Designing a minibinder for the nucleoside-triphosphatase THEP1

The target is the nucleoside-triphosphatase THEP1 from Alphaproteobacteria, possibly a single domain of it.

Target sequence: MDIRYVCSEDERRTDAVLAAVAERAAQQGIALAGTVQPVDPDVPPEKCHIVLALLPDGERRDISYPLQPGHEGCRLNPGALEEAVVVVQRRLPGAQALVVNKFGKQEAAGRGLVHAIGEACARGIPVLIGVSPALLDAFLDFADGRAERLPAEEAPIFDWLRTGCAASAA

Starting binder sequence: SLMEAMVLAIANKFGLSEDQYRFMVAVAKKYGREFKQLVRAGMDRDDAMRRILRKVRRDLRRAGFSPDAIDYYAEAFHYLFGSQ

All structures and binding outcomes here come from computation, and none has been measured.

Round 1: What does p.Leu2Tyr do in the binder's first helix?

Result: The calculation strongly disfavors it. Leu2 rests against the target's Met1, Ile3, Cys121 and Phe142 and makes a backbone hydrogen bond with Phe142. With tyrosine, no reliable complex emerges, perhaps because this greasy patch cannot fit a larger, polar-tipped ring.

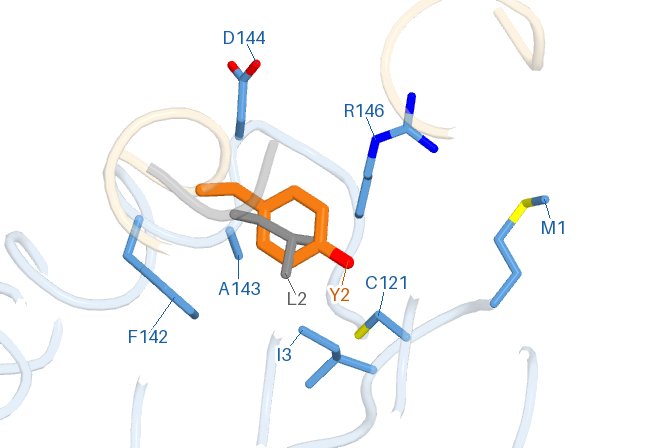
The p.Leu2Tyr swap near target Met1, Ile3, Cys121 and Phe142, with the old side chain gray, the new one orange and target residues blue. The close-ups each come from a single predicted structure, whose polar contacts are dashed; a bond that most other predictions lack is treated as absent in the text.

Round 2: How does the binder fare with p.Ala9Gly?

Result: It is much less likely to bind, by the model. Binder Ala9 touches target Glu119, while the glycine variant has no dependable placement. Removing the methyl group probably costs both that contact and some helix stability.

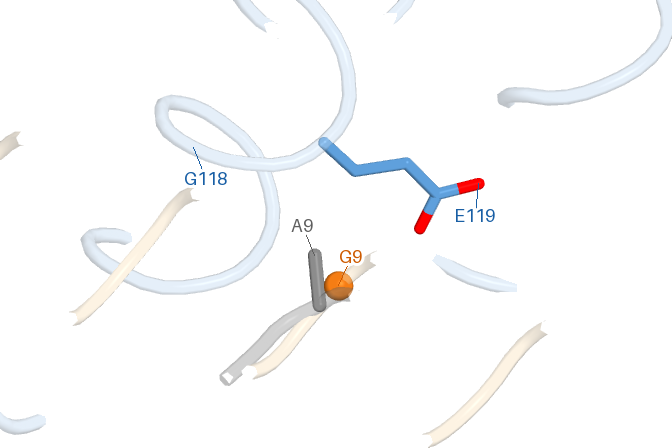
The p.Ala9Gly swap beside target Gly118 and Glu119.

Round 3: What comes of p.Leu2Arg + p.Met6Phe + p.Leu80Ile?

Result: The variant ranks far worse. Binder Met6 normally lies across the target's Met1, Gly118, Cys121 and Ala122, and binder Leu80 meets target Met1 and Arg146. The model now finds no convincing arrangement. A charge in Leu2's nonpolar site is a plausible cause, but the swaps cannot be separated.

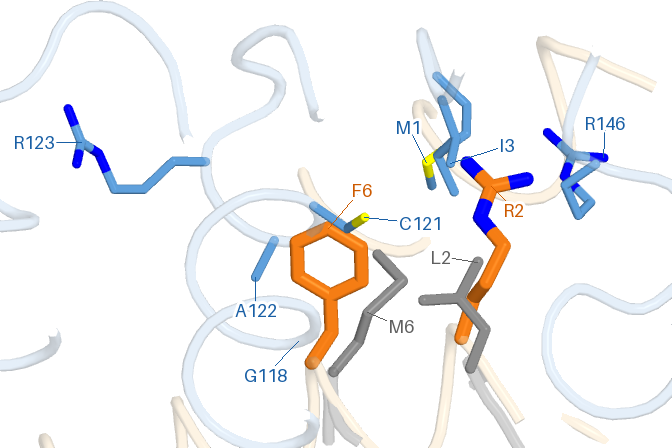
The p.Leu2Arg and p.Met6Phe swaps, laid onto the earlier design's pose, near target Met1, Ile3, Gly118, Cys121 and Ala122.

Round 4: What happens with p.Tyr79Arg in the binder's fourth helix?

Result: This design is expected to be a stronger binder and becomes the running best. Tyrosine leaned on the target's Ala122, Arg123 and Gly124. Arginine still touches the latter two and hydrogen-bonds to the backbone of Ala122. Carbonyls at the end of a helix are good acceptors, which may explain the gain. Binder Gln84 also reaches target Arg146.

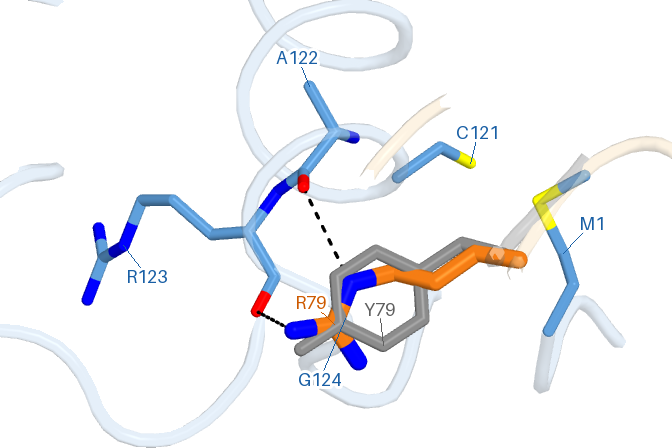
The p.Tyr79Arg swap beside target Ala122, Arg123 and Gly124.

Round 5: With Arg79 carried forward, what is the effect of p.Ala9Asn + p.Leu80Gln + p.Phe81Ser?

Result: The calculation heavily disfavors the trio. Binder Asn9 still touches target Glu119, and binder Gln80 keeps target Met1 and the backbone hydrogen bond to Arg146, though it no longer lies against that arginine. Ser81 gives up phenylalanine's faint contact with it. Binder Ala76 also leaves target Ala122, and binder Gln84 leaves Arg146. Trading nonpolar side chains for polar ones may loosen the fit.

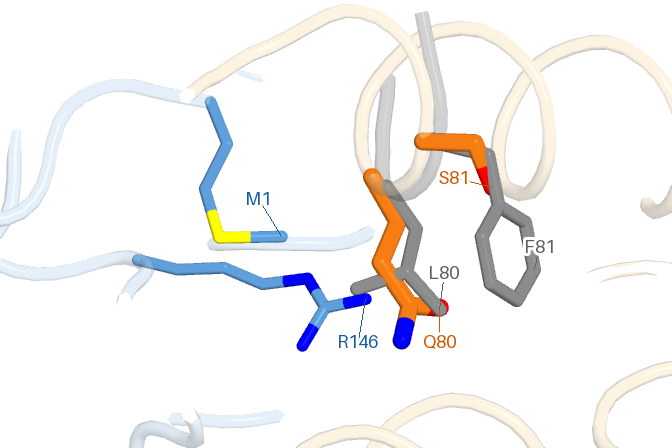
The p.Leu80Gln and p.Phe81Ser swaps near target Met1 and Arg146.

Round 6: Where does p.Ala5Tyr + p.Ala41Ser + p.Ala76Val leave the design?

Result: It is more likely to bind, by the model, and all three swaps enter the running best. Binder Ala5 reached only target Phe142, whereas tyrosine also covers Val114 and His115. Binder Val76 stays on target Ala122, and position 41 remains off the interface. The ring's wider coverage is the likeliest benefit, though it is not tested alone. Meanwhile, the binder's Leu8, Leu80 and Gln84 ease away from target His115, Met1 and Arg146, respectively.

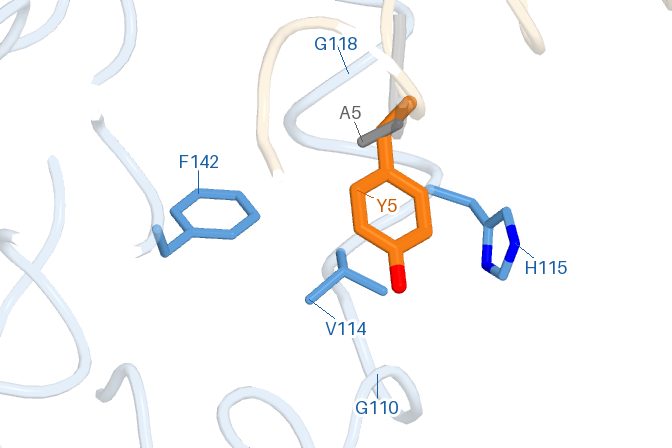
The p.Ala5Tyr swap near target Val114, His115 and Phe142.

Round 7: How does the new running best respond to p.Leu2Tyr + p.Tyr5Trp + p.Tyr72Glu?

Result: A far weaker binder is expected, and no trustworthy complex is found. Binder Tyr72 only grazed target Ala122 and Arg123, while Leu2 and Tyr5 both sat against target Phe142. Tyrosine at position 2 had this effect alone in round 1, so little can be concluded about the other swaps.

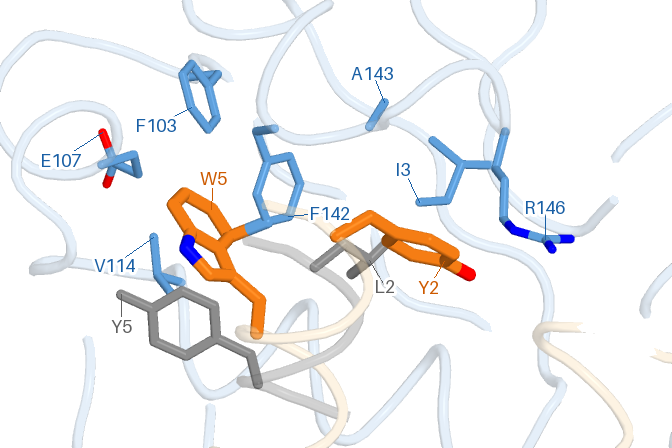
The p.Leu2Tyr and p.Tyr5Trp swaps near target Ile3, Val114, Phe142 and Ala143.

Round 8: What about p.Met6Leu on its own?

Result: It ranks far worse. Leucine touches the same target residues, Met1, Gly118, Cys121 and Ala122, and binder Leu80 even regains target Met1, so the contacts do not explain the drop. Possibly methionine's flexible, unbranched chain follows this surface more closely.

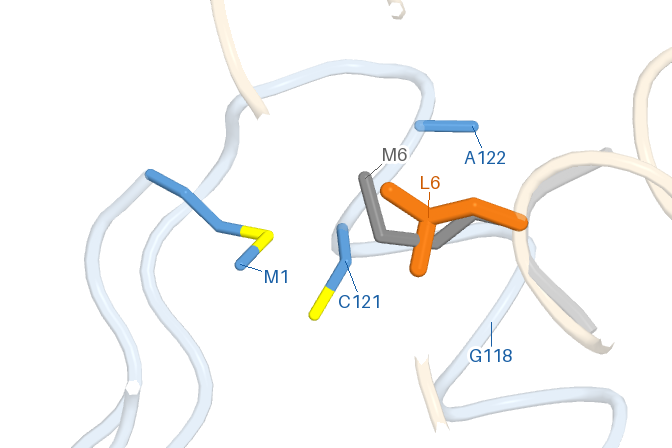
The p.Met6Leu swap among target Met1, Gly118, Cys121 and Ala122.

Round 9: How is p.Leu8Ile + p.Val76Asp + p.Leu80Met judged?

Result: By the model, binding becomes much less likely. Binder Ile8 sits more firmly on target His115. Binder Met80 keeps only the backbone hydrogen bond to target Arg146, and binder Arg79 loses target Arg123 while gaining a backbone hydrogen bond with Met1. Binder Asp76 still faces target Ala122, where a charge against a methyl group may be the main cost.

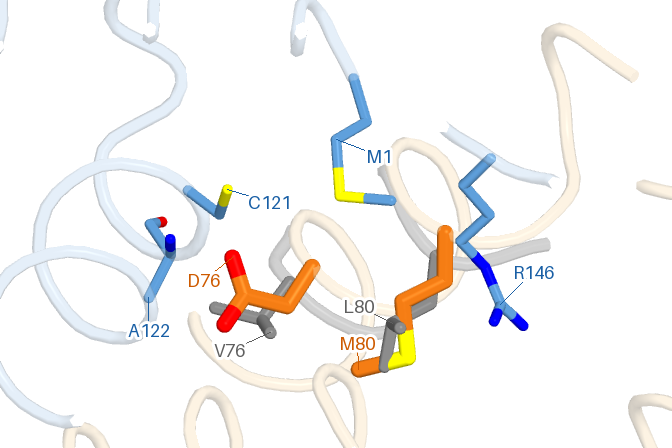
The p.Leu80Met and p.Val76Asp swaps near target Met1, Cys121, Ala122 and Arg146.

Round 10: What follows from p.Ala9Pro?

Result: Proline is strongly disfavored by the calculation. It preserves the contact with target Glu119, but lacks the backbone NH that a helix needs. Together with the glycine result, this suggests that position 9 must keep the binder's first helix well formed.

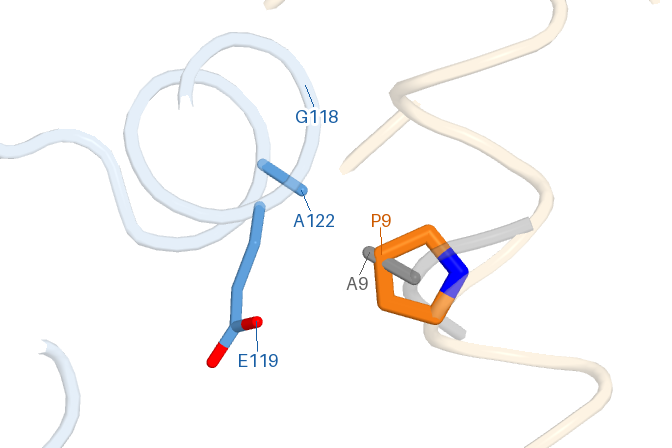
The p.Ala9Pro swap beside target Gly118, Glu119 and Ala122.

Round 11: What does the model make of p.Met6Trp + p.Leu8Arg + p.Tyr72Glu?

Result: It expects a much weaker binder and cannot place it with confidence. Binder Leu8 and Tyr72 barely met the target, so suspicion falls on tryptophan crowding Met6's site by target Gly118 and Cys121. The new charges could also contribute.

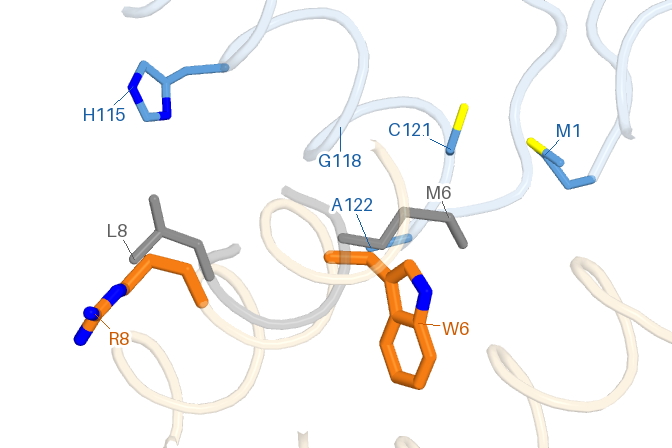
The p.Met6Trp and p.Leu8Arg swaps near target Met1, His115, Gly118, Cys121 and Ala122.

Round 12: How does p.Ser1Pro + p.Tyr72Phe + p.Leu80Ile compare?

Result: It ranks about the same, and the running best stays. Binder Pro1 skims target Phe142 as serine did, and binder Phe72 brushes only target Ala122. Binder Ile80 stops resting on target Arg146 but retains the backbone hydrogen bond. These edge positions seem to tolerate mild changes.

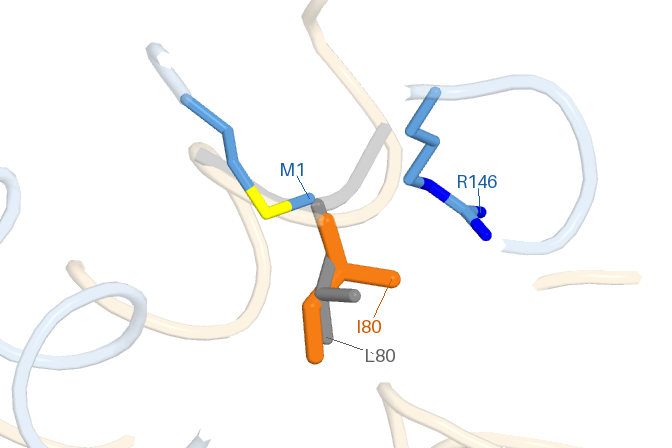
The p.Leu80Ile swap near target Met1 and Arg146.

Round 13: What is the outcome of p.Asn12Asp?

Result: The design is about as likely to bind as before, by the model, and the swap is not kept. Neither side chain has lasting contact with the target, which probably explains why the added charge matters little.

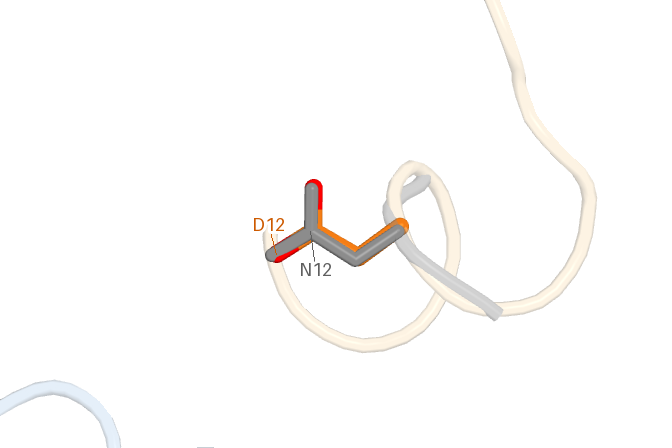
The p.Asn12Asp swap, with no target residue close enough to be drawn.

Round 14: What do p.Met6Gln + p.Leu8Lys + p.Tyr72Phe bring?

Result: Together they rank far worse. Binder Gln6 holds target Gly118, Cys121 and Ala122 but loses Met1, and binder Arg79 loses target Arg123. Binder Lys8 hardly reaches target His115, while binder Phe72 settles on target Ala122. Since Phe72 was tolerated in round 12, the polar amide in methionine's nonpolar site is the leading suspect.

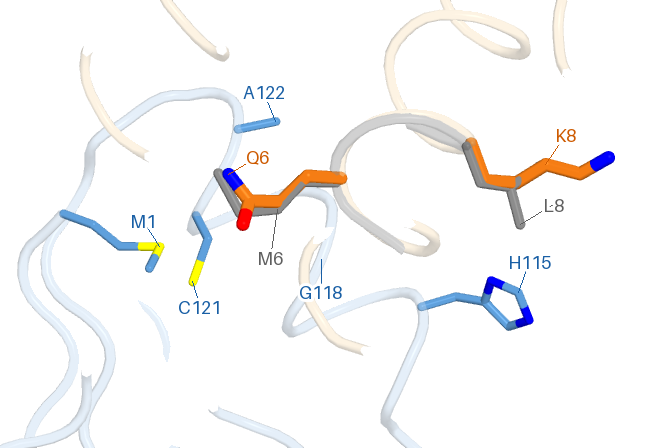
The p.Met6Gln and p.Leu8Lys swaps near target Met1, His115, Gly118, Cys121 and Ala122.

Round 15: How does the calculation treat p.Met6Phe + p.Leu8Met + p.Leu80Met?

Result: It disfavors them by a wide margin. Binder Phe6 keeps target Gly118 and Ala122 but loses Met1 and Cys121, which binder Met80 now touches. Binder Met8 remains marginal. Contacts shift elsewhere too: binder Leu2 trades target Met1 for Arg146, binder Arg79 trades target Arg123 for Met1, and binder Tyr72 hydrogen-bonds to the backbone of target Ala122. The rigid ring may be forcing a poorer fit.

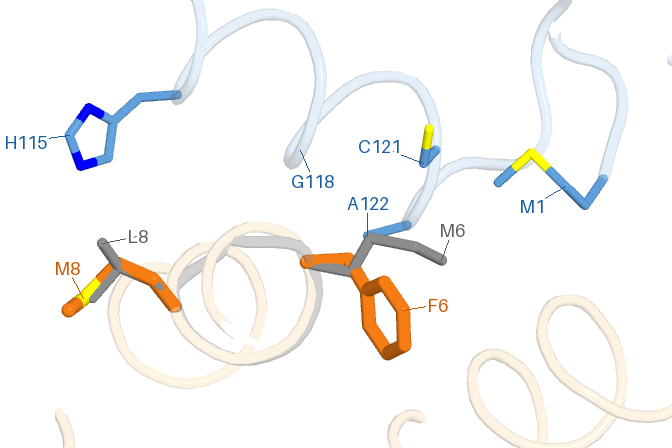
The p.Met6Phe and p.Leu8Met swaps near target Met1, His115, Gly118, Cys121 and Ala122.

Round 16: What happens with p.Tyr5Lys + p.Leu8Met + p.Tyr72Trp?

Result: The variant is expected to be a weaker binder. Its Lys5 still spans target Val114, His115 and Phe142 and adds a hydrogen bond to the backbone of Gly110, while its Leu2 gains target Arg146. Binder Met8 and Trp72 lose their predecessors' faint contacts. A thin, charged chain may cover the patch less well than a ring, although no swap is isolated here.

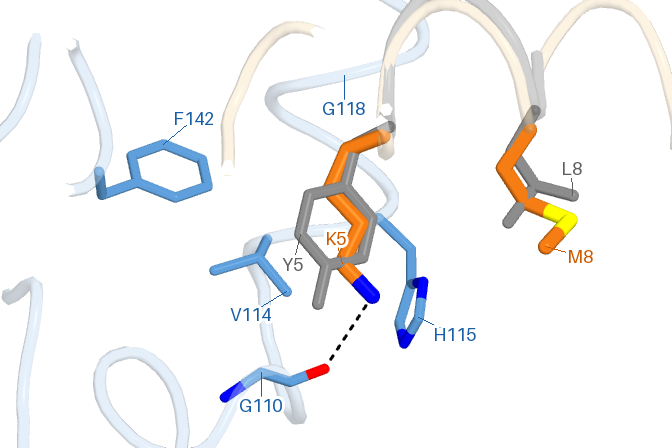
The p.Tyr5Lys and p.Leu8Met swaps near target Gly110, Val114, His115 and Phe142.

The best design overall is that of round 6, carrying p.Ala5Tyr + p.Ala41Ser + p.Ala76Val + p.Tyr79Arg. It ranks far better than the start, and its interface is predicted with confidence.

Final binder sequence: SLMEYMVLAIANKFGLSEDQYRFMVAVAKKYGREFKQLVRSGMDRDDAMRRILRKVRRDLRRAGFSPDAIDYYAEVFHRLFGSQ

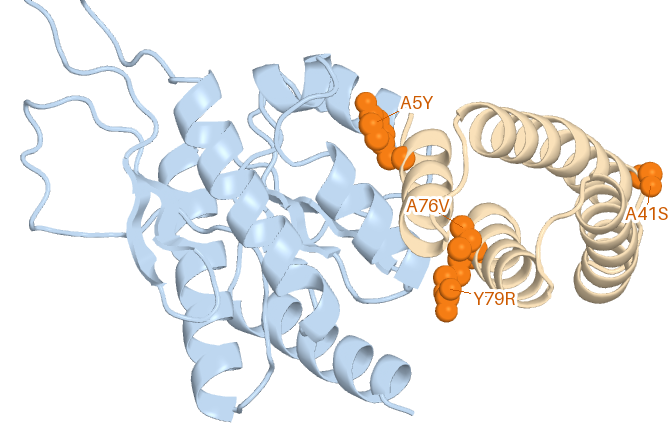
The final complex, with the target pale blue, the binder pale orange and side chains that differ from the start as orange spheres.

What does this target want from a binder?

On the binder's first helix, the predictions favor leucine at position 2 against target Met1, Cys121, Phe142 and Ala143, and flexible methionine at position 6 over target Met1, Gly118, Cys121 and Ala122. They favor small, helix-forming alanine at position 9 by target Glu119 and, less certainly, tyrosine at position 5 across target Val114, His115 and Phe142.

On the fourth helix, they favor arginine at position 79, bonded to the backbone of target Ala122, and apparently a small nonpolar residue at position 76. Position 80 bonds to target Arg146 through its backbone, and either leucine or isoleucine seems to serve.

The predictions argue against tyrosine at position 2, glycine or proline at position 9, and even leucine at position 6. Evidence from combined swaps also discourages rings or polar groups at position 6 and charges at positions 2, 5 and 76.